# Shaping a minibinder against an RNA polymerase subunit

The target was a DNA-directed RNA polymerase subunit from rosid plants, or possibly one domain of it: MFSEVELLRTVIMLQKNLGQDKLASQRCIVTQLLRRLSMEKASEHEGYFLNVTGLKRIGKGQAIGRSGYTFFPVKFTCRTFMPVPGETLQGVVYRVCRTGAFMSCGPVNVVFLSTLKMPGYHYVAGEEPFFLGSDLSKIETGVVVQFVVLAVRWIENVYGRKELQMLASILGDNLGPISLCEW

The starting binder was a 67-residue helical protein: MIAEFEKKAKKAKDPELKELLEELIRRYRRKEKSSGKDDSNRDELEEIAFEIEFLLFLMEFDKEQEQ

Predicted starting complex, target first:
């Protein structure tokens, strides 16, 4: 689900990197906020951070002892993506195996559609494998698939960053590969 | 790693899911045994393990629905 949420993050700045006036200092703080969000990428509570949509408040800076660092609480609004079970989404197939298809869905890199959740499709082996449906549609690399989210889980990657994984199903009406032949 | 996958696969209640898991485990063991010092074998082993992990994820989902 896409949302717009209000968030609070602390931005840490070296005092020497702040600008000469209030506007220049605010620009430096915002730049650092954006860098922090880009490095964080996602939170289990908020989902994936897509883009900042507005600034609500930049709080008073507070020095951290004699370190030369100052921290600023920043309240802002942000577009987020947090898929939930039962939601209908679209993914792009990037790998086909005998057991199913792997897809990406926006910022989510791993969505698995098992053969057990794709009725009427059978695996066709080869150098470019695909699933062929009884209606002659194909699930292959590059195809957009409309699916329902069965389950989500958060995992920690090798760099310590949280990432979302999903299970998909095309059981049901209006699910499966999206035809481009509507013209 | 593969021994843990095999232990979990034996718990599968859905015979179709169990067969998929067992086939992947057989492919993994066959490729592992024939593995030389070749990086392409290592990549294939990782891909098979990844498939197994997601089938196990599906198995846990199915189990929760039956609770």
């Amino acid at each position: 689900m896409f949302s717009e949420v209000e968030l609070l993050r602390t931005v840490i700045m070296l005092q020497k990197n702040l600008g000469q006036d209030k506007l220049a200092s605010q620009r430096c703080i915002v730049t650092q906020l954006l860098r922090r969000l880009s490095m964080e990428k996602a939170s289990e509570h908020e989902g994936y951070f897509l883009n900042v949509t507005g600034l609500k408040r930049i709080g008073k800076g507070q020095a951290i002892g004699r370190s030369g660092y100052t921290f600023f609480p920043v309240k802002f609004t942000c577009r987020t993506f947090m898929p939930v079970p039962g939601e209908t989404l679209q993914g792009v197939v990037y790998r086909v195996c005998r057991t199913g298809a792997f897809m990406s869905c926006g910022p989510v890199n791993v969505v698995f559609l098992s053969t057990l959740k794709m009725p009427g499709y059978h695996y066709v082996a080869g150098e470019e494998p695909f699933f062929l449906g009884s209606d002659l549609s194909k699930i292959e690399t590059g195809v957009v698939v409309q699916f329902v989210v069965l389950a989500v889980r958060w995992i920690e990657n090798v760099y310590g960053r949280k990432e979302l994984q999903m299970l998909a199903s095309i059981l049901g009406d209006n699910l499966g590969p999206i035809s481009l032949c509507e013209w | 790693m593969i021994a843990e996958f095999e232990k979990k696969a034996k718990k599968a209640k859905d015979p179709e899911l169990k067969e998929l898991l067992e086939e992947l485990i057989r492919r993994y063991r066959r490729k592992e045994k024939s593995s030389g010092k070749d990086d392409s074998n290592r990549d294939e082993l990782e891909e098979i393990a990844f498939e197994i992990e997601f089938l196990l994820f599906l198995m846990e989902f199915d189990k929760e629905q039956e609770q």

The site lay on target strands carrying F102, V110, F112, L150, A151 and L167, with R95 and R153 nearby and loops contributing T99, T115, L116 and K117. The binder's third helix ran across the strands, while its second met the loops.

All structures and outcomes here were computed, and none was measured in an assay. Each step was compared with the parent sequence, the best design up to that point. Replacements always refer to the binder.

## Step 1

Four replacements came together: L to Q at position 20, N to T at 41, E to Q at 51 and F to M at 57. L20 had rested against target L116, and N41 had no lasting contact. E51 had touched target C97 and F102 and hydrogen-bonded to T99, while F57 covered A151, V152, R153 and L167.

The predicted call was reduced binding, so the parent sequence stayed. Q20 met target T99 and hydrogen-bonded to T115, while Q51 and M57 kept their partners. These contacts did not explain the decline.

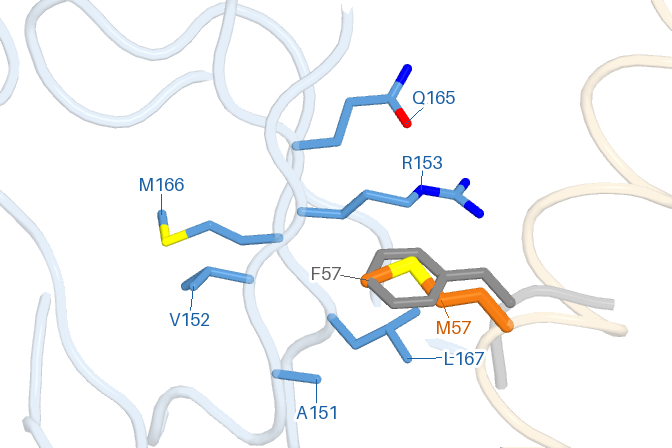
F to M at position 57, with the old side chain gray, the new one orange, and target residues including A151, R153 and L167 blue. Dashes in these pictures mark polar contacts in a single prediction; the text goes by what most predictions agree on, which may be fewer bonds.

## Step 2

This step changed E to V at position 16, R to Q at 27, E to M at 51 and L to W at 58. E16 had touched target L116, R27 had no steady partner, E51 had bonded to T99, and L58 lay against L116 and L167.

Recognition of the target was predicted to deteriorate sharply, and the set was dropped. No reliable pose emerged. Methionine could not reproduce the hydrogen bond and tryptophan may have crowded the interface, but neither was tested alone.

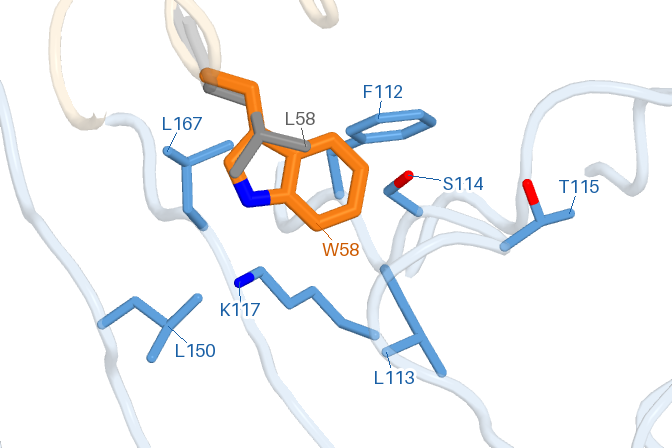
L to W at position 58, overlaid on the parent pose near target F112, K117 and L167.

## Step 3

The sole replacement was F to K at position 57, where the ring had covered target A151, V152, R153 and L167.

The mutant was classified as strongly affinity-reducing in the prediction and was discarded. It could not be placed confidently on the target. Lysine probably suited this spot poorly because it brought a positive charge onto a largely nonpolar patch beside target R153.

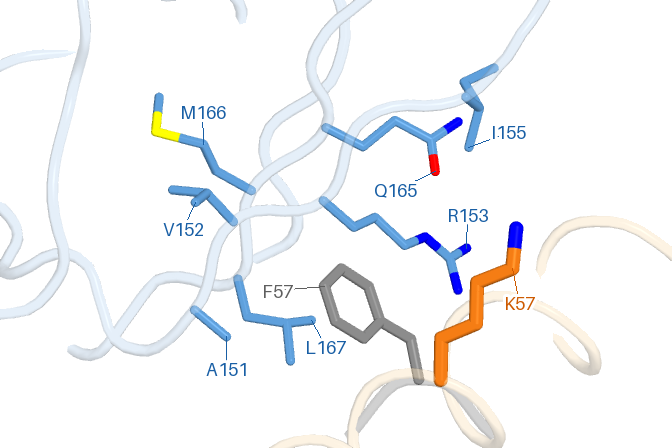
F to K at position 57, overlaid on the parent pose near target A151, R153 and L167.

## Step 4

The replacements were F to D at position 54, L to V at 58, F to Y at 61 and D to W at 62. F54 had sat against target F102, V110, F112 and Q165, L58 against L116 and L167, and F61 against L150 and A151. D62 had formed a salt bridge with K117.

With these in the binder, predicted affinity fell steeply, and the parent sequence remained. The complex had no dependable pose. Burying aspartate among hydrophobic residues was a plausible cause, as was losing the salt bridge.

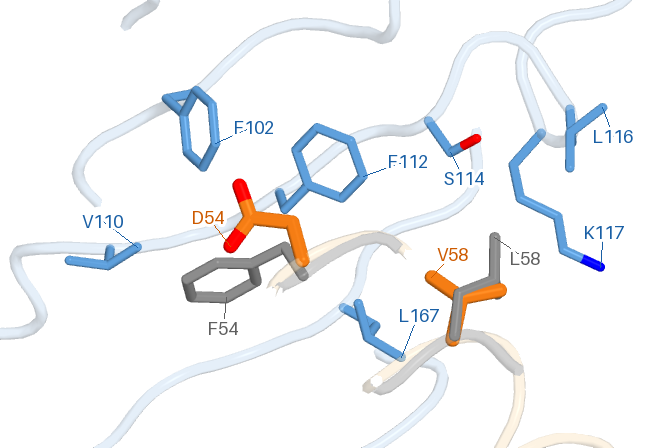
F to D at position 54 and L to V at 58, overlaid on the parent pose near target F102, F112 and L167.

## Step 5

Here L to Q at position 20 was tried alone. The leucine had leaned on target L116.

The predicted call was enhanced binding, and this became the parent sequence. Q20 lay against target T99 and hydrogen-bonded to T115, suggesting that an amide suited these polar loop residues. The decline in step 1 therefore probably involved its companions.

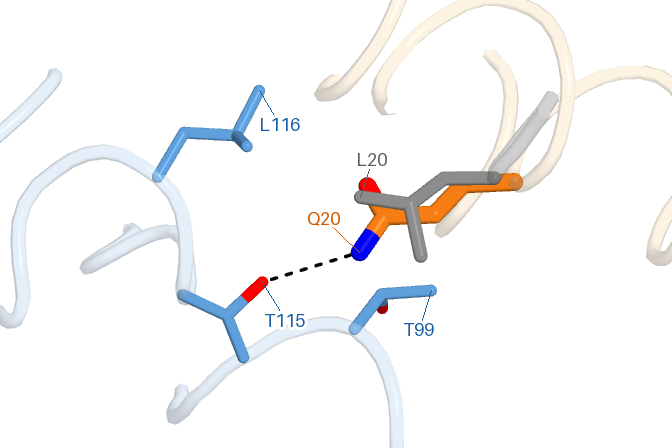
L to Q at position 20, beside target T99, T115 and L116.

## Step 6

This step paired E to R at position 53 with F to Y at 61. E53 had only grazed target R153, and F61 had touched L150 and A151.

Recognition was predicted to improve, and both were carried forward. R53 still only grazed target R153, Y61 rested on L150, and binder E51 settled against T99. These small shifts did not show which replacement helped.

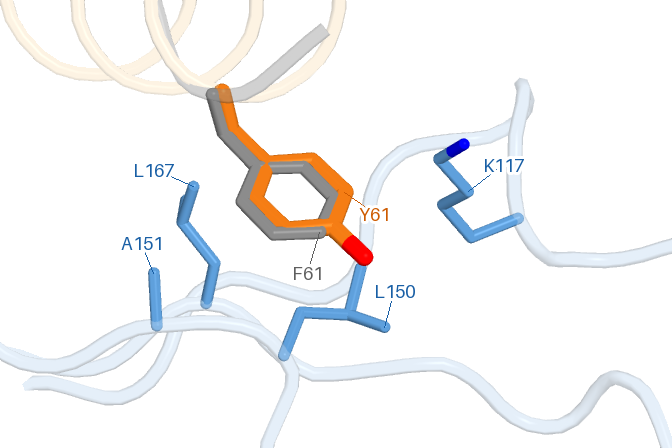
F to Y at position 61, near target L150, A151 and L167.

## Step 7

The replacements were E to R at position 16, L to G at 17, E to S at 47 and Y to H at 61. E16 and L17 had touched target L116, E47 had brushed R95, and Y61 had rested on L150.

The predicted classification was affinity-reducing, and none was kept. R16 still touched target L116, S47 hydrogen-bonded to R95, and H61 met L150, A151 and L167. G17, however, nearly lost L116. Removing that side chain, and perhaps loosening the helix, may have outweighed the new contacts.

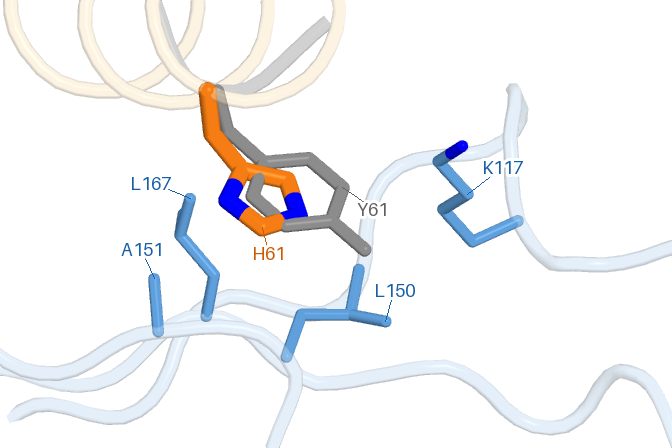
Y to H at position 61, near target L150, A151 and L167.

## Step 8

Next came Q to E at position 20 and F to Y at 54. Q20 had engaged target T99 and T115, and F54 had lain against F102, V110, F112 and Q165.

Predicted affinity dropped greatly, so the parent sequence stood. E20 traded its partners for a salt bridge with target R98, while Y54 kept its neighbours and hydrogen-bonded to Q165. Losing the T115 bond or partly burying a hydroxyl may have cost more than the new bonds returned.

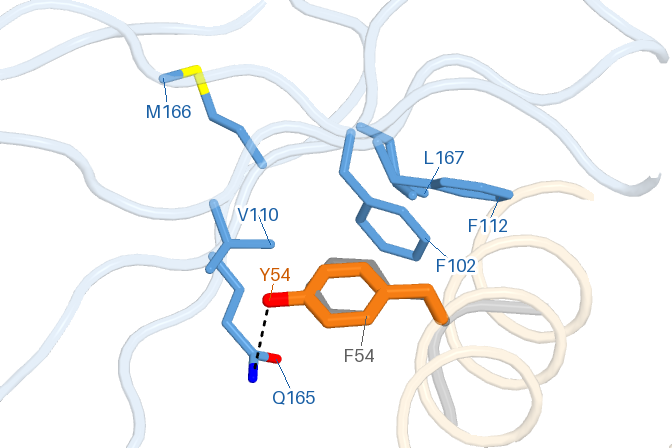
F to Y at position 54, among target F102, V110, F112 and Q165.

## Step 9

The replacement was E to D at position 23, which had no persistent target contact.

The predicted call was essentially no effect on binding, and E23 was retained. Aspartate also stayed clear of the target and kept the same charge, which probably explained the indifference.

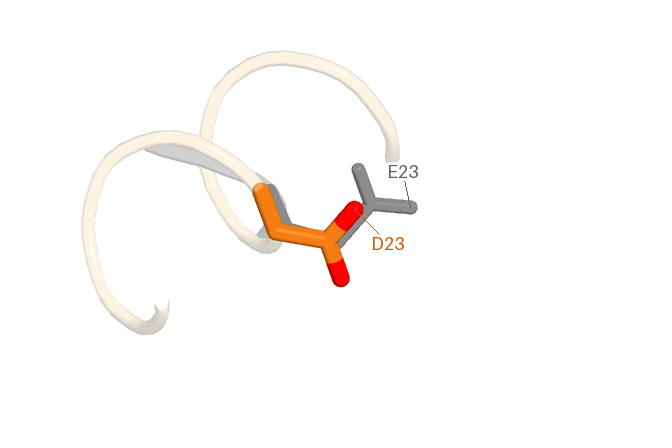
E to D at position 23, with no target residue close enough to draw.

## Step 10

This step changed E to V at position 32, F to L at 50, F to M at 54 and D to E at 62. E32 had no steady partner. F50 and F54 had shared target F102 and V110, with F54 also reaching F112 and Q165, and D62 had paired with K117.

Recognition was expected to improve, and all four entered the parent sequence. V32 stayed off the target and the others kept their partners. Binder E47 gained a salt bridge with target R95, and binder L24 touched T99. Slimmer, flexible hydrophobic side chains may have seated the helix better, though no replacement was isolated.

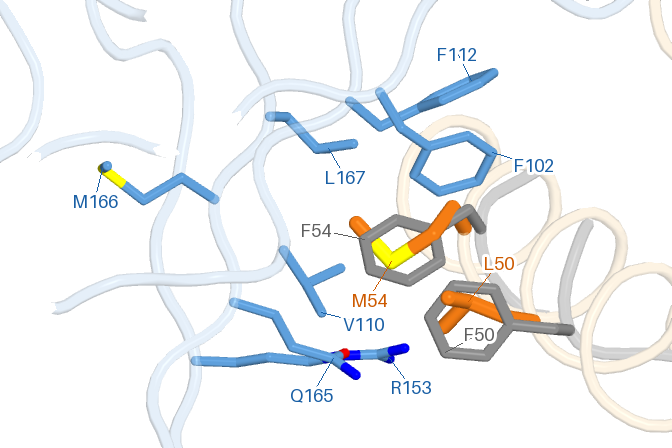
F to M at position 54 and F to L at 50, against target F102, V110 and F112.

## Step 11

The sole replacement was E to K at position 47, whose glutamate had formed the salt bridge with target R95.

The mutant was classed as affinity-reducing in the model and was set aside. The pose shifted, taking K47 to target Y94 and V110 and bringing binder R27 near the like-charged R95. The second helix lost its hold on target L116 and T115. The charge pair had apparently helped keep the binder in register.

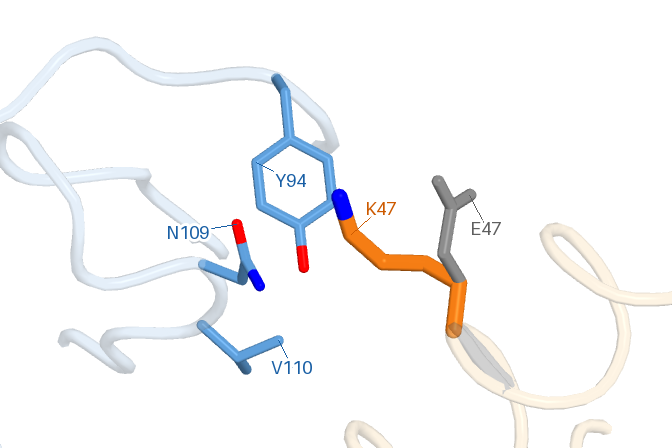
E to K at position 47, with the old binder overlaid on the new pose near target Y94, N109 and V110.

## Step 12

The replacements were Q to N at position 20, L to F at 50, L to W at 58 and E to W at 62. Q20 had bonded to target T115, L50 had touched F102 and V110, L58 had touched L167, and E62 had paired with K117.

Modelled affinity fell markedly, and the set was rejected. F50 kept the same partners and W58 spread across target L116, K117, L150 and L167. However, the shorter N20 missed T115, W62 scarcely reached K117, and binder E47 lost its salt bridge. Extra bulk apparently could not make up for these polar interactions.

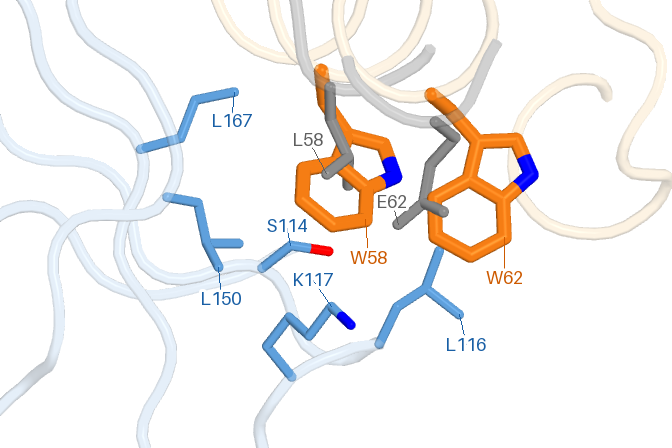
L to W at position 58 and E to W at 62, near target L116, K117 and L167.

## Step 13

This step made Y to F at position 61, where tyrosine now lay on target L150 and A151.

The predicted call was little change in binding, and Y61 stayed. Phenylalanine touched the same residues, suggesting that the hydroxyl added little in this background.

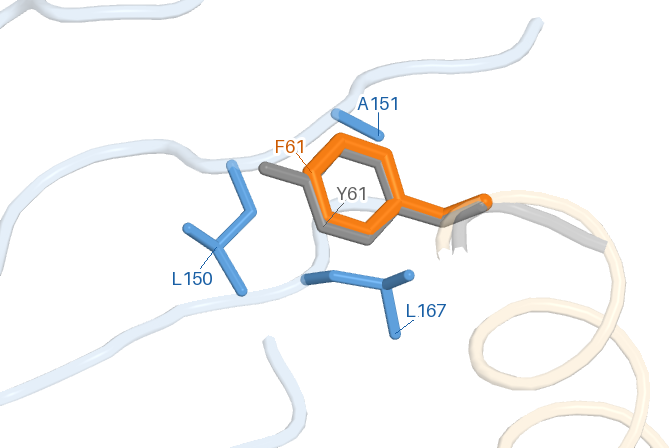
Y to F at position 61, beside target L150, A151 and L167.

## Step 14

The replacements were D to N at position 14, E to K at 16, E to Q at 51 and F to M at 57. D14 had skimmed target L116 and E16 had rested on it. E51 had bonded to T99, and F57 had covered A151, V152, R153 and L167.

Recognition was predicted to continue about unaltered, so the parent sequence was kept. N14 and K16 met target L116 as before, Q51 preserved the hydrogen bond, and M57 covered the same patch. The latter two thus seemed tolerable here, although both had appeared in step 1.

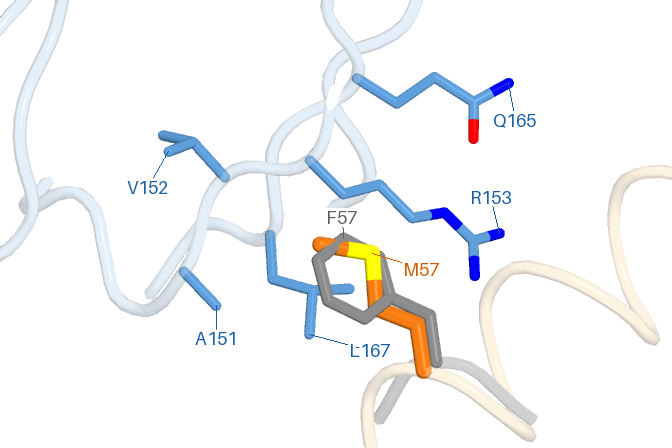
F to M at position 57, against target A151, V152, R153 and L167.

## Step 15

The replacement was R to N at position 53, which had a backbone hydrogen bond with target R153.

The predicted classification was affinity-neutral, and R53 remained. N53 kept the bond, as might be expected of an interaction involving the backbone.

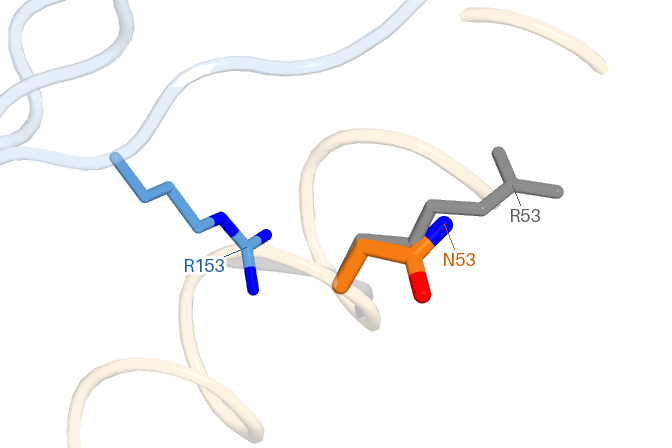
R to N at position 53, beside target R153.

## What the predictions favored

The best design came from step 10 and carried the replacements of steps 5, 6 and 10: MIAEFEKKAKKAKDPELKEQLEELIRRYRRKVKSSGKDDSNRDELEEIALEIRMLLFLMEYEKEQEQ

It was predicted to bind far better than the starting binder, with a confidently modelled interface.

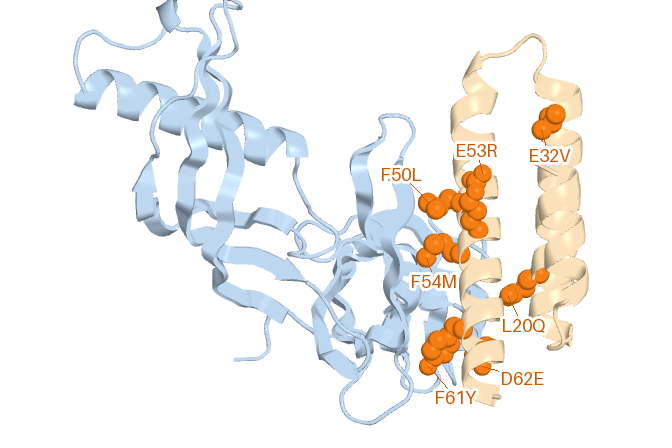
The final complex, with the target pale blue, the binder pale orange and the side chains that differ from the start as orange spheres.

The predictions favored a hydrophobic face on the third helix: leucine at binder position 50 and methionine at 54 over target F102 and V110, L55 against F112, and L58 on L167. Position 57 took phenylalanine or, in one background, methionine, and position 61 took either phenylalanine or tyrosine.

Around that face they favored acids at binder positions 47 and 62, opposite target R95 and K117, and a hydrogen-bonding side chain at 51 for T99. On the second helix, they favored glutamine at 20 to reach target T115, with L17 against L116.

The clearest things to avoid were lysine at binder positions 47 and 57. Glycine at 17, aspartate or tyrosine at 54, and tryptophan at 58 or 62 also appeared only in designs predicted to bind less well, but always alongside other replacements.